# Reshaping an antibody against a Bacteroides heavy metal-binding domain-containing protein

The starting design is an antibody Fv, a pair of heavy-chain and light-chain variable domains. It sits against the strands and a neighbouring helix of its target, a heavy metal-binding domain-containing protein from Bacteroides.

Target sequence: MIDYSMLTKEGYFVTESNSVSFDYEAIGSIYAVEVGGWVSKDGRPEPTDLKEKYYINSNHKQVYQTPSLQKAYRNLANKLKSVGANGLINLKVNFTTDSSIGNPQKIVITGMAIKK

Starting design: VH: QVQLVQSGAEVKKPGSSVKVSCKASGGTFSNYEIGWVRQAPGQGLEWVGSVIPRFGITNYARKFQGRVTITADKSSNIAYMELTSLRFEDTAVYYCAREKKPKGELFVLLPLGGMDVWGQGTTVTVSS VL: QSALTQPPSASGSPGQSVTISCTGTYNDYVLETPVSWYQQHAGKVPKLMIFEDSKRPSGVPDRFSGSKSGNTASLTVSGLQAEDEADYYCSSFDLVKEERVFGGGTKLTVL

A model of the two together, with the target as the first chain:
Amino acid sequence: MIDYSMLTKEGYFVTESNSVSFDYEAIGSIYAVEVGGWVSKDGRPEPTDLKEKYYINSNHKQVYQTPSLQKAYRNLANKLKSVGANGLINLKVNFTTDSSIGNPQKIVITGMAIKK
Amino acid sequence: QVQLVQSGAEVKKPGSSVKVSCKASGGTFSNYEIGWVRQAPGQGLEWVGSVIPRFGITNYARKFQGRVTITADKSSNIAYMELTSLRFEDTAVYYCAREKKPKGELFVLLPLGGMDVWGQGTTVTVSS
Amino acid sequence: QSALTQPPSASGSPGQSVTISCTGTYNDYVLETPVSWYQQHAGKVPKLMIFEDSKRPSGVPDRFSGSKSGNTASLTVSGLQAEDEADYYCSSFDLVKEERVFGGGTKLTVL
Repeated sequence: MIDYSMLTKEGYFVTESNSVSFDYEAIGSIYAVEVGGWVSKDGRPEPTDLKEKYYINSNHKQVYQTPSLQKAYRNLANKLKSVGANGLINLKVNFTTDSSIGNPQKIVITGMAIKK
Repeated sequence: QVQLVQSGAEVKKPGSSVKVSCKASGGTFSNYEIGWVRQAPGQGLEWVGSVIPRFGITNYARKFQGRVTITADKSSNIAYMELTSLRFEDTAVYYCAREKKPKGELFVLLPLGGMDVWGQGTTVTVSS
Repeated sequence: QSALTQPPSASGSPGQSVTISCTGTYNDYVLETPVSWYQQHAGKVPKLMIFEDSKRPSGVPDRFSGSKSGNTASLTVSGLQAEDEADYYCSSFDLVKEERVFGGGTKLTVL
């Protein structure tokens, strides 16, 4: 279930469908990406050495933060505003759960920015 | 028949800066993404960054983040790439290129169509 | 060095077919976006040969074809001609890093 209420409460028309019953201008395809990662409990960034990151987290009370869908939608809303769009169609949300070192979970949102 | 015409060759000292221009003629510029790609002697193509002139939206390769600034003047159809703190390994031919616009879209906002128009290249030589 | 790996060289005789591979080397979104292919003759600017994985721009002969399956894109040049001798680069956009990536290039020799 994709929750895009952050966008609709800001007044954007949003649909996963690539077909709508109204005329519109297709401004262009847009995207937003958010990536998960390990952080300290106070939110400080992890070491840049990914091997060190995974080996030291238990001693420093590090926690994994999943990608923030809220931040992804905020970035997408900012992009919609910057191009003068009032809608987003053909919305696709991909959430990867890769567990390998150096490949954290990712949220990738794509869609077509429109002017209704 | 859009053409991208770049500024002339530059010889620079290490630690200095270079600003290369790219002017579109024969067509619209502001609706497209303009990318910058370099090629060191005997090496492959390396993407530097891009700008969408209509909105001023930029993307930079992480390798160049903090040293590169890409701008555009949509009224004159000129894009610029400025690279600072030059090193010997920055010696290369620098190309600008236009991203192909998808049919039925007003602007290139996601560069998925490939670079279909290339400038002639600008040789930047960094030597002391 | 590149997130896209190509063989450094390929060769074929006139009239043969050659396939050049382009494989993602990171667990990034490099090949989740459409792939484009570029031809570059020595001393010349690159030329777009394939976009959106398999489409040809106007003026590119149909003996150039592209495909993508899994984490590998391929450029096939059939009916090789002497003029096909050039360097070939694949490219795609990494949505996570927000950067375009080029493969290391393949030098195609026509024997």

All structures and binding effects here come from computation, not measurement. Residues are numbered sequentially along each chain, not by an antibody convention.

The third heavy-chain binding loop, CDR-H3, lies along a target strand. Heavy-chain Glu105 hydrogen-bonds to target Ser29 and rests against target Gly28 and Met112, while heavy-chain Leu106 and Phe107 pair backbone to backbone with the target's Ala26–Ile27 stretch. Heavy-chain Leu109 and Phe55 meet target Val83 on the helix.

Heavy-chain Leu110 and light-chain Phe93, Leu95 and Glu98 gather around target Tyr31. This is the first working design, meaning the best so far, from which each trial is made.

## Trial 1

Light-chain Leu95Phe and Val96Leu leave predicted affinity about level with the working design, which stays unchanged.

In CDR-L3, the larger Phe95 keeps leucine's contact with target Tyr31 and also reaches target Val33 and Val108. However, light-chain Val96 lies against target Val33 and Val35, whereas its leucine replacement only grazes Val35. Light-chain Tyr29 picks up contact with that same target valine. Hydrophobic packing seems to be redistributed with little net benefit.

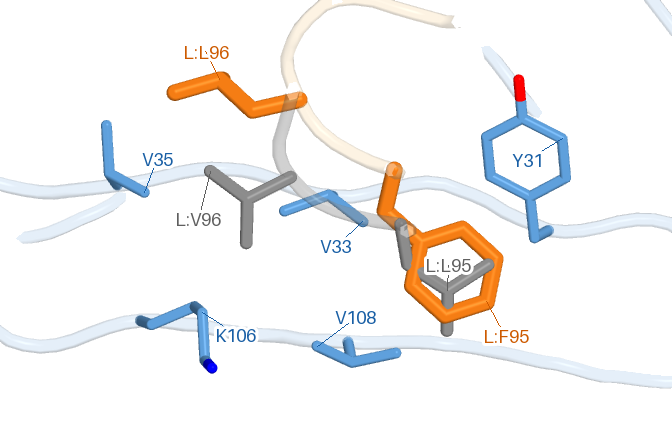
Light-chain Leu95Phe and Val96Leu near target Tyr31, Val33 and Val35, with old side chains gray, new ones orange and target residues blue. Dashes in these pictures mark polar contacts in a single prediction; the description keeps to bonds found in a majority of the models.

## Trial 2

With heavy-chain Phe55Tyr, Gly104Asp and Phe107Gly plus light-chain Phe93His, predicted binding goes down sharply. The variant is dropped.

In the working design, heavy-chain Phe55 covers target Val83, heavy-chain Phe107 covers target Ile27, and light-chain Phe93 meets target Tyr31. The variant cannot be placed reliably, so its contacts are unknown. Glycine at heavy-chain 107 removes a ring and may loosen the paired backbone, though any of the replacements could contribute.

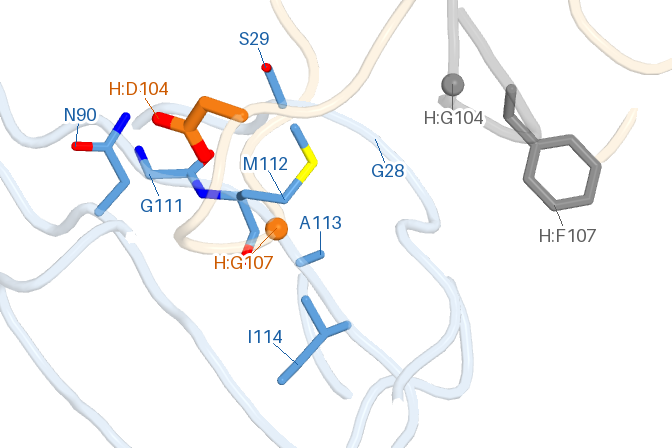
Heavy-chain Phe107Gly and Gly104Asp, overlaid on the earlier pose, near target Gly28, Ser29 and Met112.

## Trial 3

Under heavy-chain Phe55Val and light-chain Asn27Thr, modelled binding suffers, and neither is kept.

Light-chain Asn27, in CDR-L1, only brushes target Asn103 and Lys106, while heavy-chain Phe55, in CDR-H2, rests on target Val83. Valine may be too short to reach the helix, but no dependable structure emerges to confirm this.

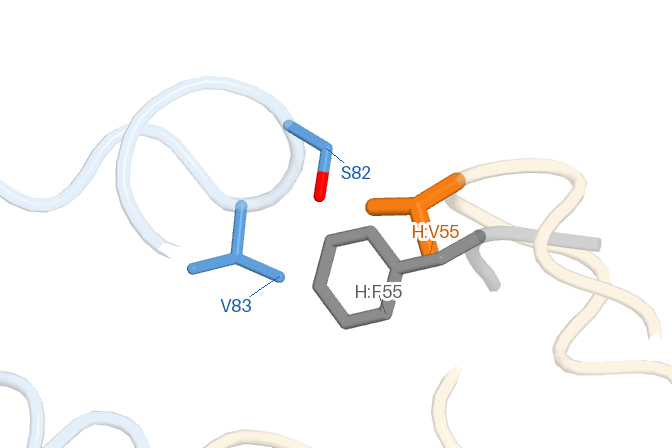
Heavy-chain Phe55Val beside target Ser82 and Val83.

## Trial 4

Given heavy-chain Ile57Gln and Glu105His, the variant is expected to fall short of the working design in binding, and it is set aside.

Heavy-chain Ile57 hardly reaches target Ser82, but heavy-chain Glu105 hydrogen-bonds to both the backbone and the side chain of target Ser29. A carboxylate can accept such bonds together, an arrangement histidine may struggle to copy. The variant's own placement is uncertain.

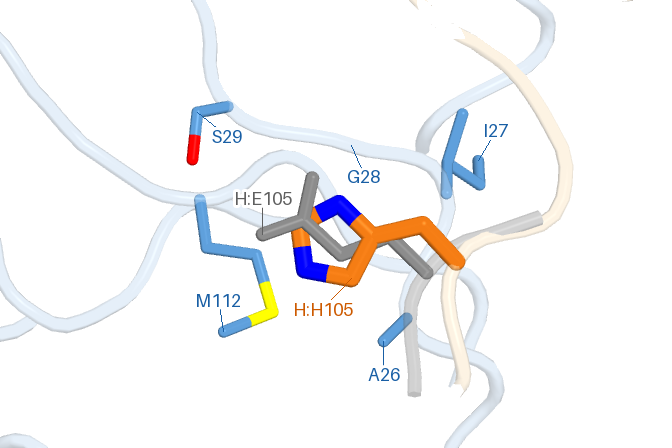
Heavy-chain Glu105His beside target Gly28, Ser29 and Met112.

## Trial 5

The replacements are heavy-chain Phe55Tyr, Glu105Thr and Leu110Phe, and the predicted hold on the target is looser. The working design stands.

No trustworthy pose results, so only the old contacts offer clues. Threonine may be too short to bond with target Ser29 as glutamate does. Phenylalanine could crowd the spot where heavy-chain Leu110 meets target Ser29 and Tyr31, and tyrosine adds a polar hydroxyl to the ring that faces target Val83.

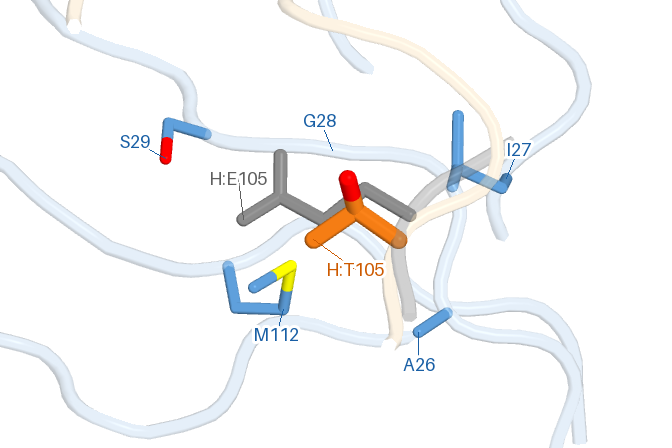
Heavy-chain Glu105Thr near target Gly28, Ser29 and Met112.

## Trial 6

The form with heavy-chain Glu105Ser and light-chain Asn27Val and Val96Trp is predicted to perform far worse than the working design, and is discarded.

Serine lacks glutamate's charge and probably its reach to target Ser29. Tryptophan is also much bulkier than the light-chain valine that lies against target Val33 and Val35. Either could matter, and the variant has no settled position to inspect.

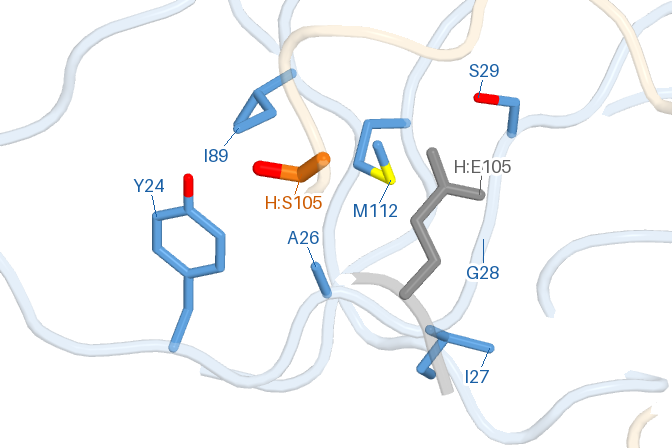
Heavy-chain Glu105Ser, overlaid on the earlier pose, with target Gly28, Ser29 and Met112.

## Trial 7

Heavy-chain Ile57Phe, Glu105Lys and Leu109Tyr with light-chain Tyr29Val greatly decrease predicted affinity. None is carried forward.

Lysine reverses the charge of the group that bonds to target Ser29. Heavy-chain Leu109 fits among target Gly28, Ile30 and Val83, between strand and helix, where tyrosine may not have room. Light-chain Tyr29 also gives up the ring that meets target Lys106 and Val108. With the new pose unresolved, these explanations remain possibilities.

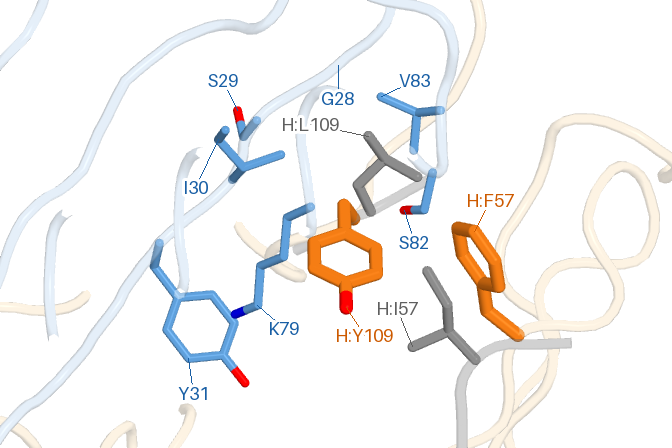
Heavy-chain Leu109Tyr and Ile57Phe near target Gly28, Ile30, Ser82 and Val83.

## Trial 8

With heavy-chain Glu105Thr and light-chain Leu95Arg and Val96Gly, computed binding goes down steeply, so the working design remains.

The original light-chain pair lays nonpolar side chains over target Tyr31, Val33 and Val35. Arginine brings charge to that patch and glycine offers no side chain, which plausibly compounds the loss of the heavy-chain glutamate. The new contacts cannot be established.

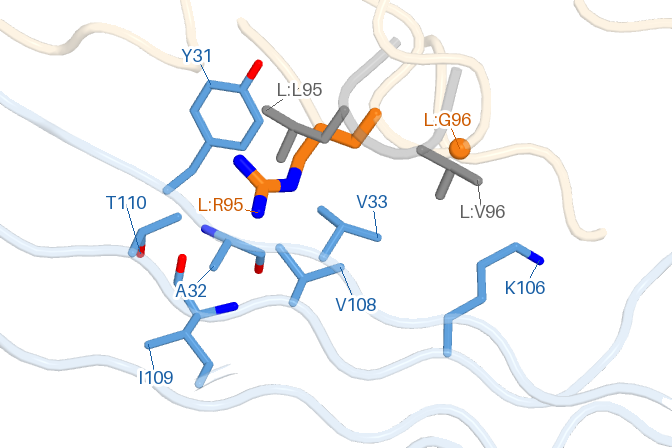
Light-chain Leu95Arg and Val96Gly, overlaid on the earlier pose, near target Tyr31, Val33 and Val108.

## Trial 9

After heavy-chain Gly104Lys and Glu105Ser, predicted binding suffers badly, and the pair is rejected.

Heavy-chain Gly104 only skims target Ala26, but glycine may allow a loop shape that other residues resist. Again no reliable complex appears. Every variant lacking heavy-chain Glu105 has lost ground, suggesting that its bonds to target Ser29 matter, although it has never changed alone.

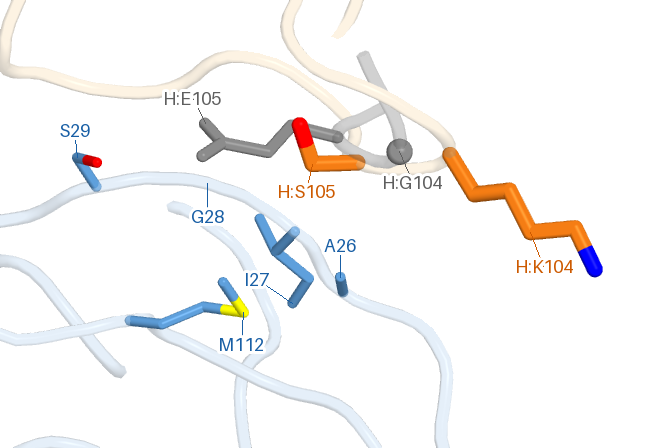
Heavy-chain Glu105Ser and Gly104Lys near target Ala26, Ser29 and Met112.

## Trial 10

Given light-chain Tyr29Phe and Val30Gly, the variant is expected to surpass the working design in binding, and it takes over that role.

Light-chain Tyr29 touches target Lys106 and Val108, while phenylalanine, lacking the hydroxyl, retains only Lys106. Light-chain position 30 makes no lasting target contact before or after. These contacts do not explain the gain, which might reflect how CDR-L1 settles.

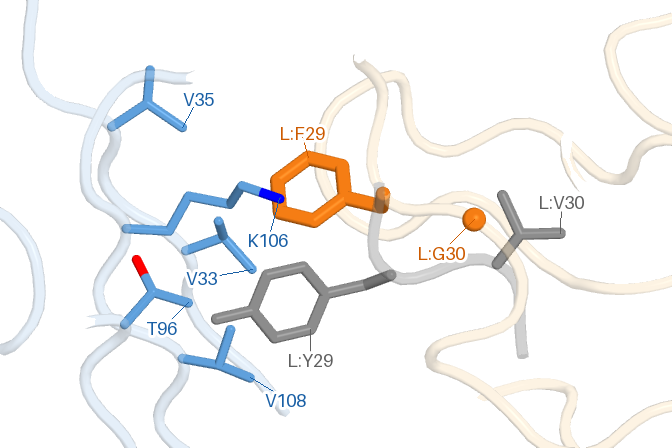
Light-chain Tyr29Phe and Val30Gly with target Val35, Lys106 and Val108.

## Trial 11

The replacements are heavy-chain Leu106Ile and Phe107Tyr with light-chain Asn27Tyr and Phe29Leu, and the modelled hold is neither clearly tighter nor looser. They are not adopted.

Heavy-chain Ile106 stays against target Glu25 and adds packing on target Ala26, but loses leucine's packing and backbone bond with target Ile27. Heavy-chain Tyr107 preserves phenylalanine's contacts with that isoleucine. Light-chain Tyr27 firms up a marginal contact with target Gly102, and light-chain Leu29 still meets target Lys106. Small gains and losses may cancel.

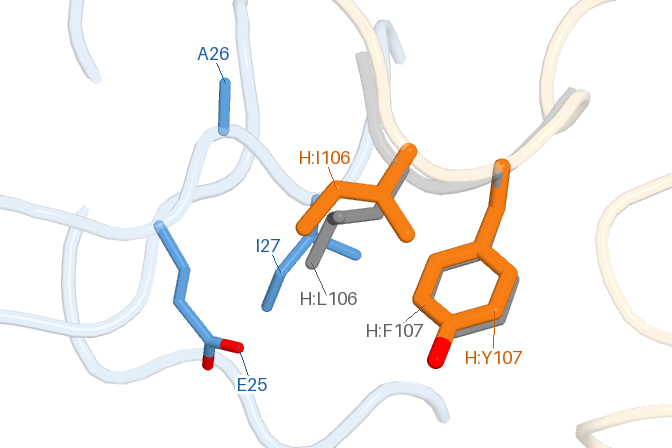
Heavy-chain Leu106Ile and Phe107Tyr along target Glu25, Ala26 and Ile27.

## Trial 12

The form with heavy-chain Leu106Phe, Phe107Ile and Leu110Phe plus light-chain Asp28Tyr is predicted to perform worse than the working design, and is not kept.

The replaced heavy-chain residues lose their backbone bonds to target Ala26, Ile27 and Ser29, the last made by Leu110 in the working design. Heavy-chain Phe106 shifts onto target Ala26 and Met112, heavy-chain Ile107 merely grazes target Ser29, and heavy-chain Phe110 has no stable contact.

Heavy-chain Glu105 also leaves target Met112, and light-chain Phe29 leaves target Lys106. Light-chain Tyr28 gains packing on target Gly102 and Pro104, apparently too little to offset the disrupted strand pairing.

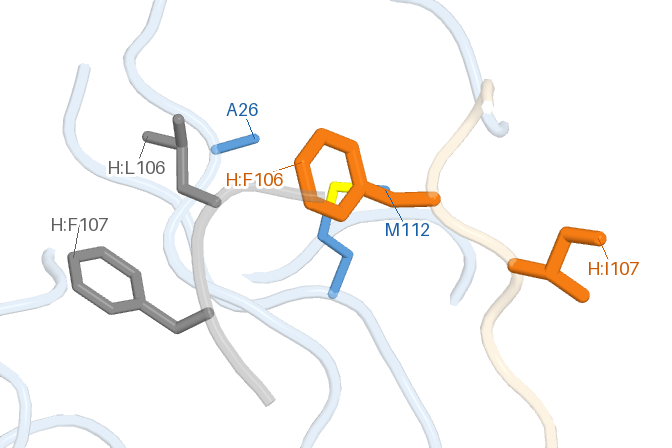
Heavy-chain Leu106Phe and Phe107Ile near target Ala26 and Met112, with the old binder overlaid on the new pose.

## Trial 13

Heavy-chain Gly104Leu and Leu106Tyr put predicted affinity far below that of the working design, which is retained.

Both add bulk where CDR-H3 runs along target Glu25, Ala26 and Ile27. Crowding could prevent the backbones from pairing, but the variant's position is too uncertain to tell.

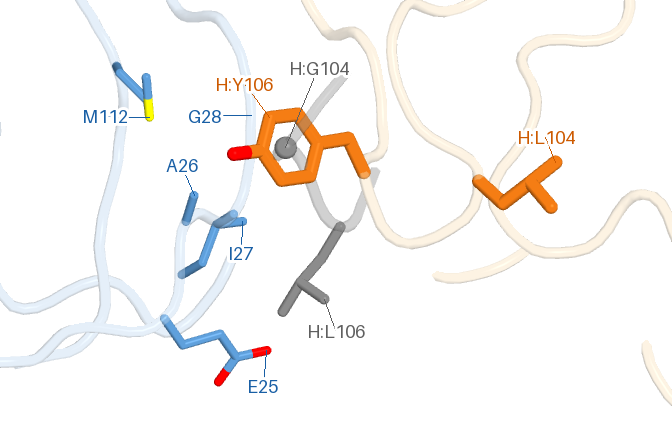
Heavy-chain Leu106Tyr and Gly104Leu near target Glu25, Ala26 and Ile27.

## Trial 14

With heavy-chain Glu33Arg, Leu106Lys and Phe107Tyr, predicted binding goes up. All three enter the working design.

Heavy-chain Lys106 keeps leucine's packing and backbone bonds and adds a salt bridge to target Glu25. Its long, flexible stem suits the packing role while its tip supplies the opposite charge. Heavy-chain Tyr107 holds target Ile27 as before, and heavy-chain position 33, in CDR-H1, has no steady contact in either form. The salt bridge is the likeliest contributor, though no variant isolates it.

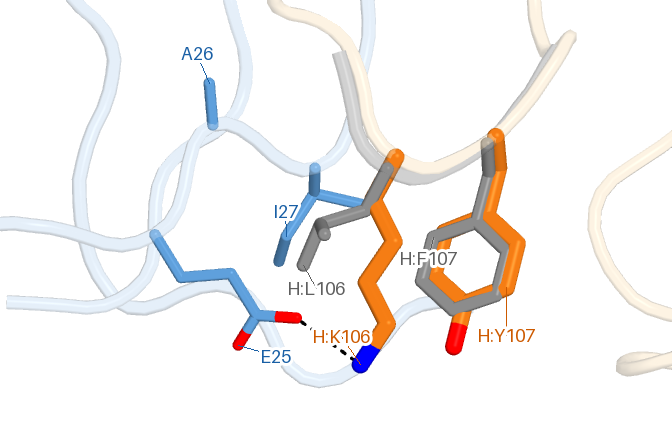
Heavy-chain Leu106Lys and Phe107Tyr beside target Glu25, Ala26 and Ile27.

## Trial 15

Under heavy-chain Phe55Trp, Gly104Ala and Tyr107Leu plus light-chain Tyr26Arg, modelled binding suffers severely. The working design is unchanged.

These enlarge the ring facing target Val83, remove the ring on target Ile27 and again replace the CDR-H3 glycine. Light-chain Tyr26 only brushes target Ser100 and Asn103, so the heavy-chain replacements seem likelier causes. There is no credible pose to check this against.

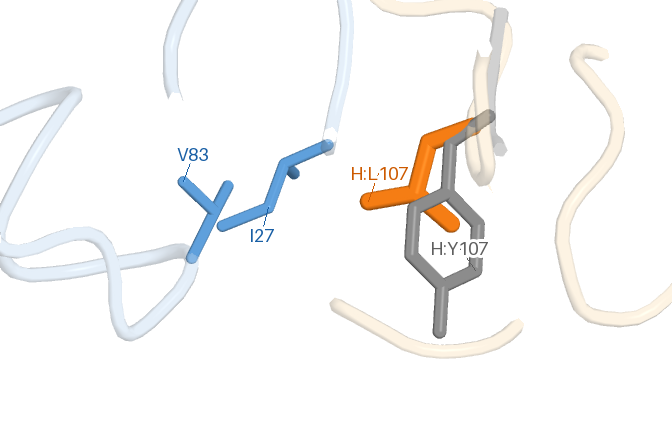
Heavy-chain Tyr107Leu with target Ile27 and Val83.

## Trial 16

Given heavy-chain Tyr32Leu and Leu110Ile with light-chain Phe93Leu and Asp94Asn, the variant is expected to bind better than the working design, and it replaces it.

Heavy-chain Ile110 gives up leucine's backbone bond to target Ser29 but packs against target Ile30 as well as Ser29 and Tyr31. Light-chain residues 93 and 98 lose contact with target Tyr31, while light-chain Leu95 gains a backbone hydrogen bond to it. Heavy-chain 32 and light-chain 94 have no persistent target contact either way. A better fit around target Ile30 and Tyr31 may explain the gain, but the credit belongs to the set.

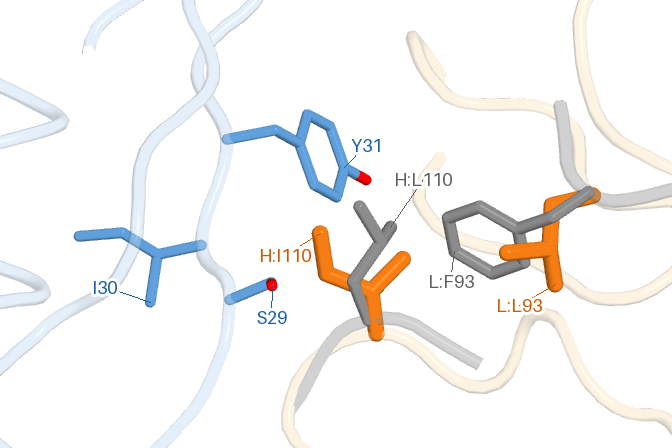
Heavy-chain Leu110Ile and light-chain Phe93Leu beside target Ser29, Ile30 and Tyr31.

## The resulting design

The best design carries the replacements from trials 10, 14 and 16, and is predicted to bind far better than the start.

Final design: VH: QVQLVQSGAEVKKPGSSVKVSCKASGGTFSNLRIGWVRQAPGQGLEWVGSVIPRFGITNYARKFQGRVTITADKSSNIAYMELTSLRFEDTAVYYCAREKKPKGEKYVLIPLGGMDVWGQGTTVTVSS VL: QSALTQPPSASGSPGQSVTISCTGTYNDFGLETPVSWYQQHAGKVPKLMIFEDSKRPSGVPDRFSGSKSGNTASLTVSGLQAEDEADYYCSSLNLVKEERVFGGGTKLTVL

Its interface is modelled with confidence and retains the CDR-H3 strand pairing. It also shows salt bridges from light-chain Glu32 to target Lys106 and from light-chain Glu98 to target Lys79, although neither glutamate is a replacement.

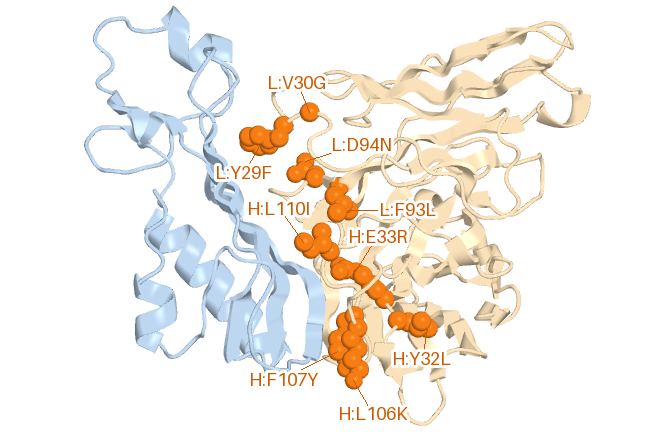
The whole final complex, with the target pale blue, the binder pale orange and side chains that differ from the start as orange spheres.

## What this target wants from a binder

The predictions favor a CDR-H3 whose backbone pairs with target Ala26 and Ile27. On the heavy chain, they favor glycine at 104, glutamate at 105 for target Ser29, lysine at 106 for target Glu25, and phenylalanine or tyrosine at 107 over target Ile27. Heavy-chain Phe55 and Leu109 cover target Val83, and an aliphatic residue such as isoleucine at heavy-chain 110 suits target Ile30 and Tyr31.

On the light chain, they favor nonpolar residues at 29, near target Val35 and Lys106, and at 95, over target Tyr31 and Val33. Glutamates at light-chain 32 and 98 complement the target's lysines, and a ring at light-chain 93 appears dispensable.

Because replacements always come in groups, each preference is an inference. With that caution, the predictions argue against replacing heavy-chain Phe55, Gly104 or Glu105, removing the ring at heavy-chain 107, or adding aromatic bulk at heavy-chain 106, 109 or 110.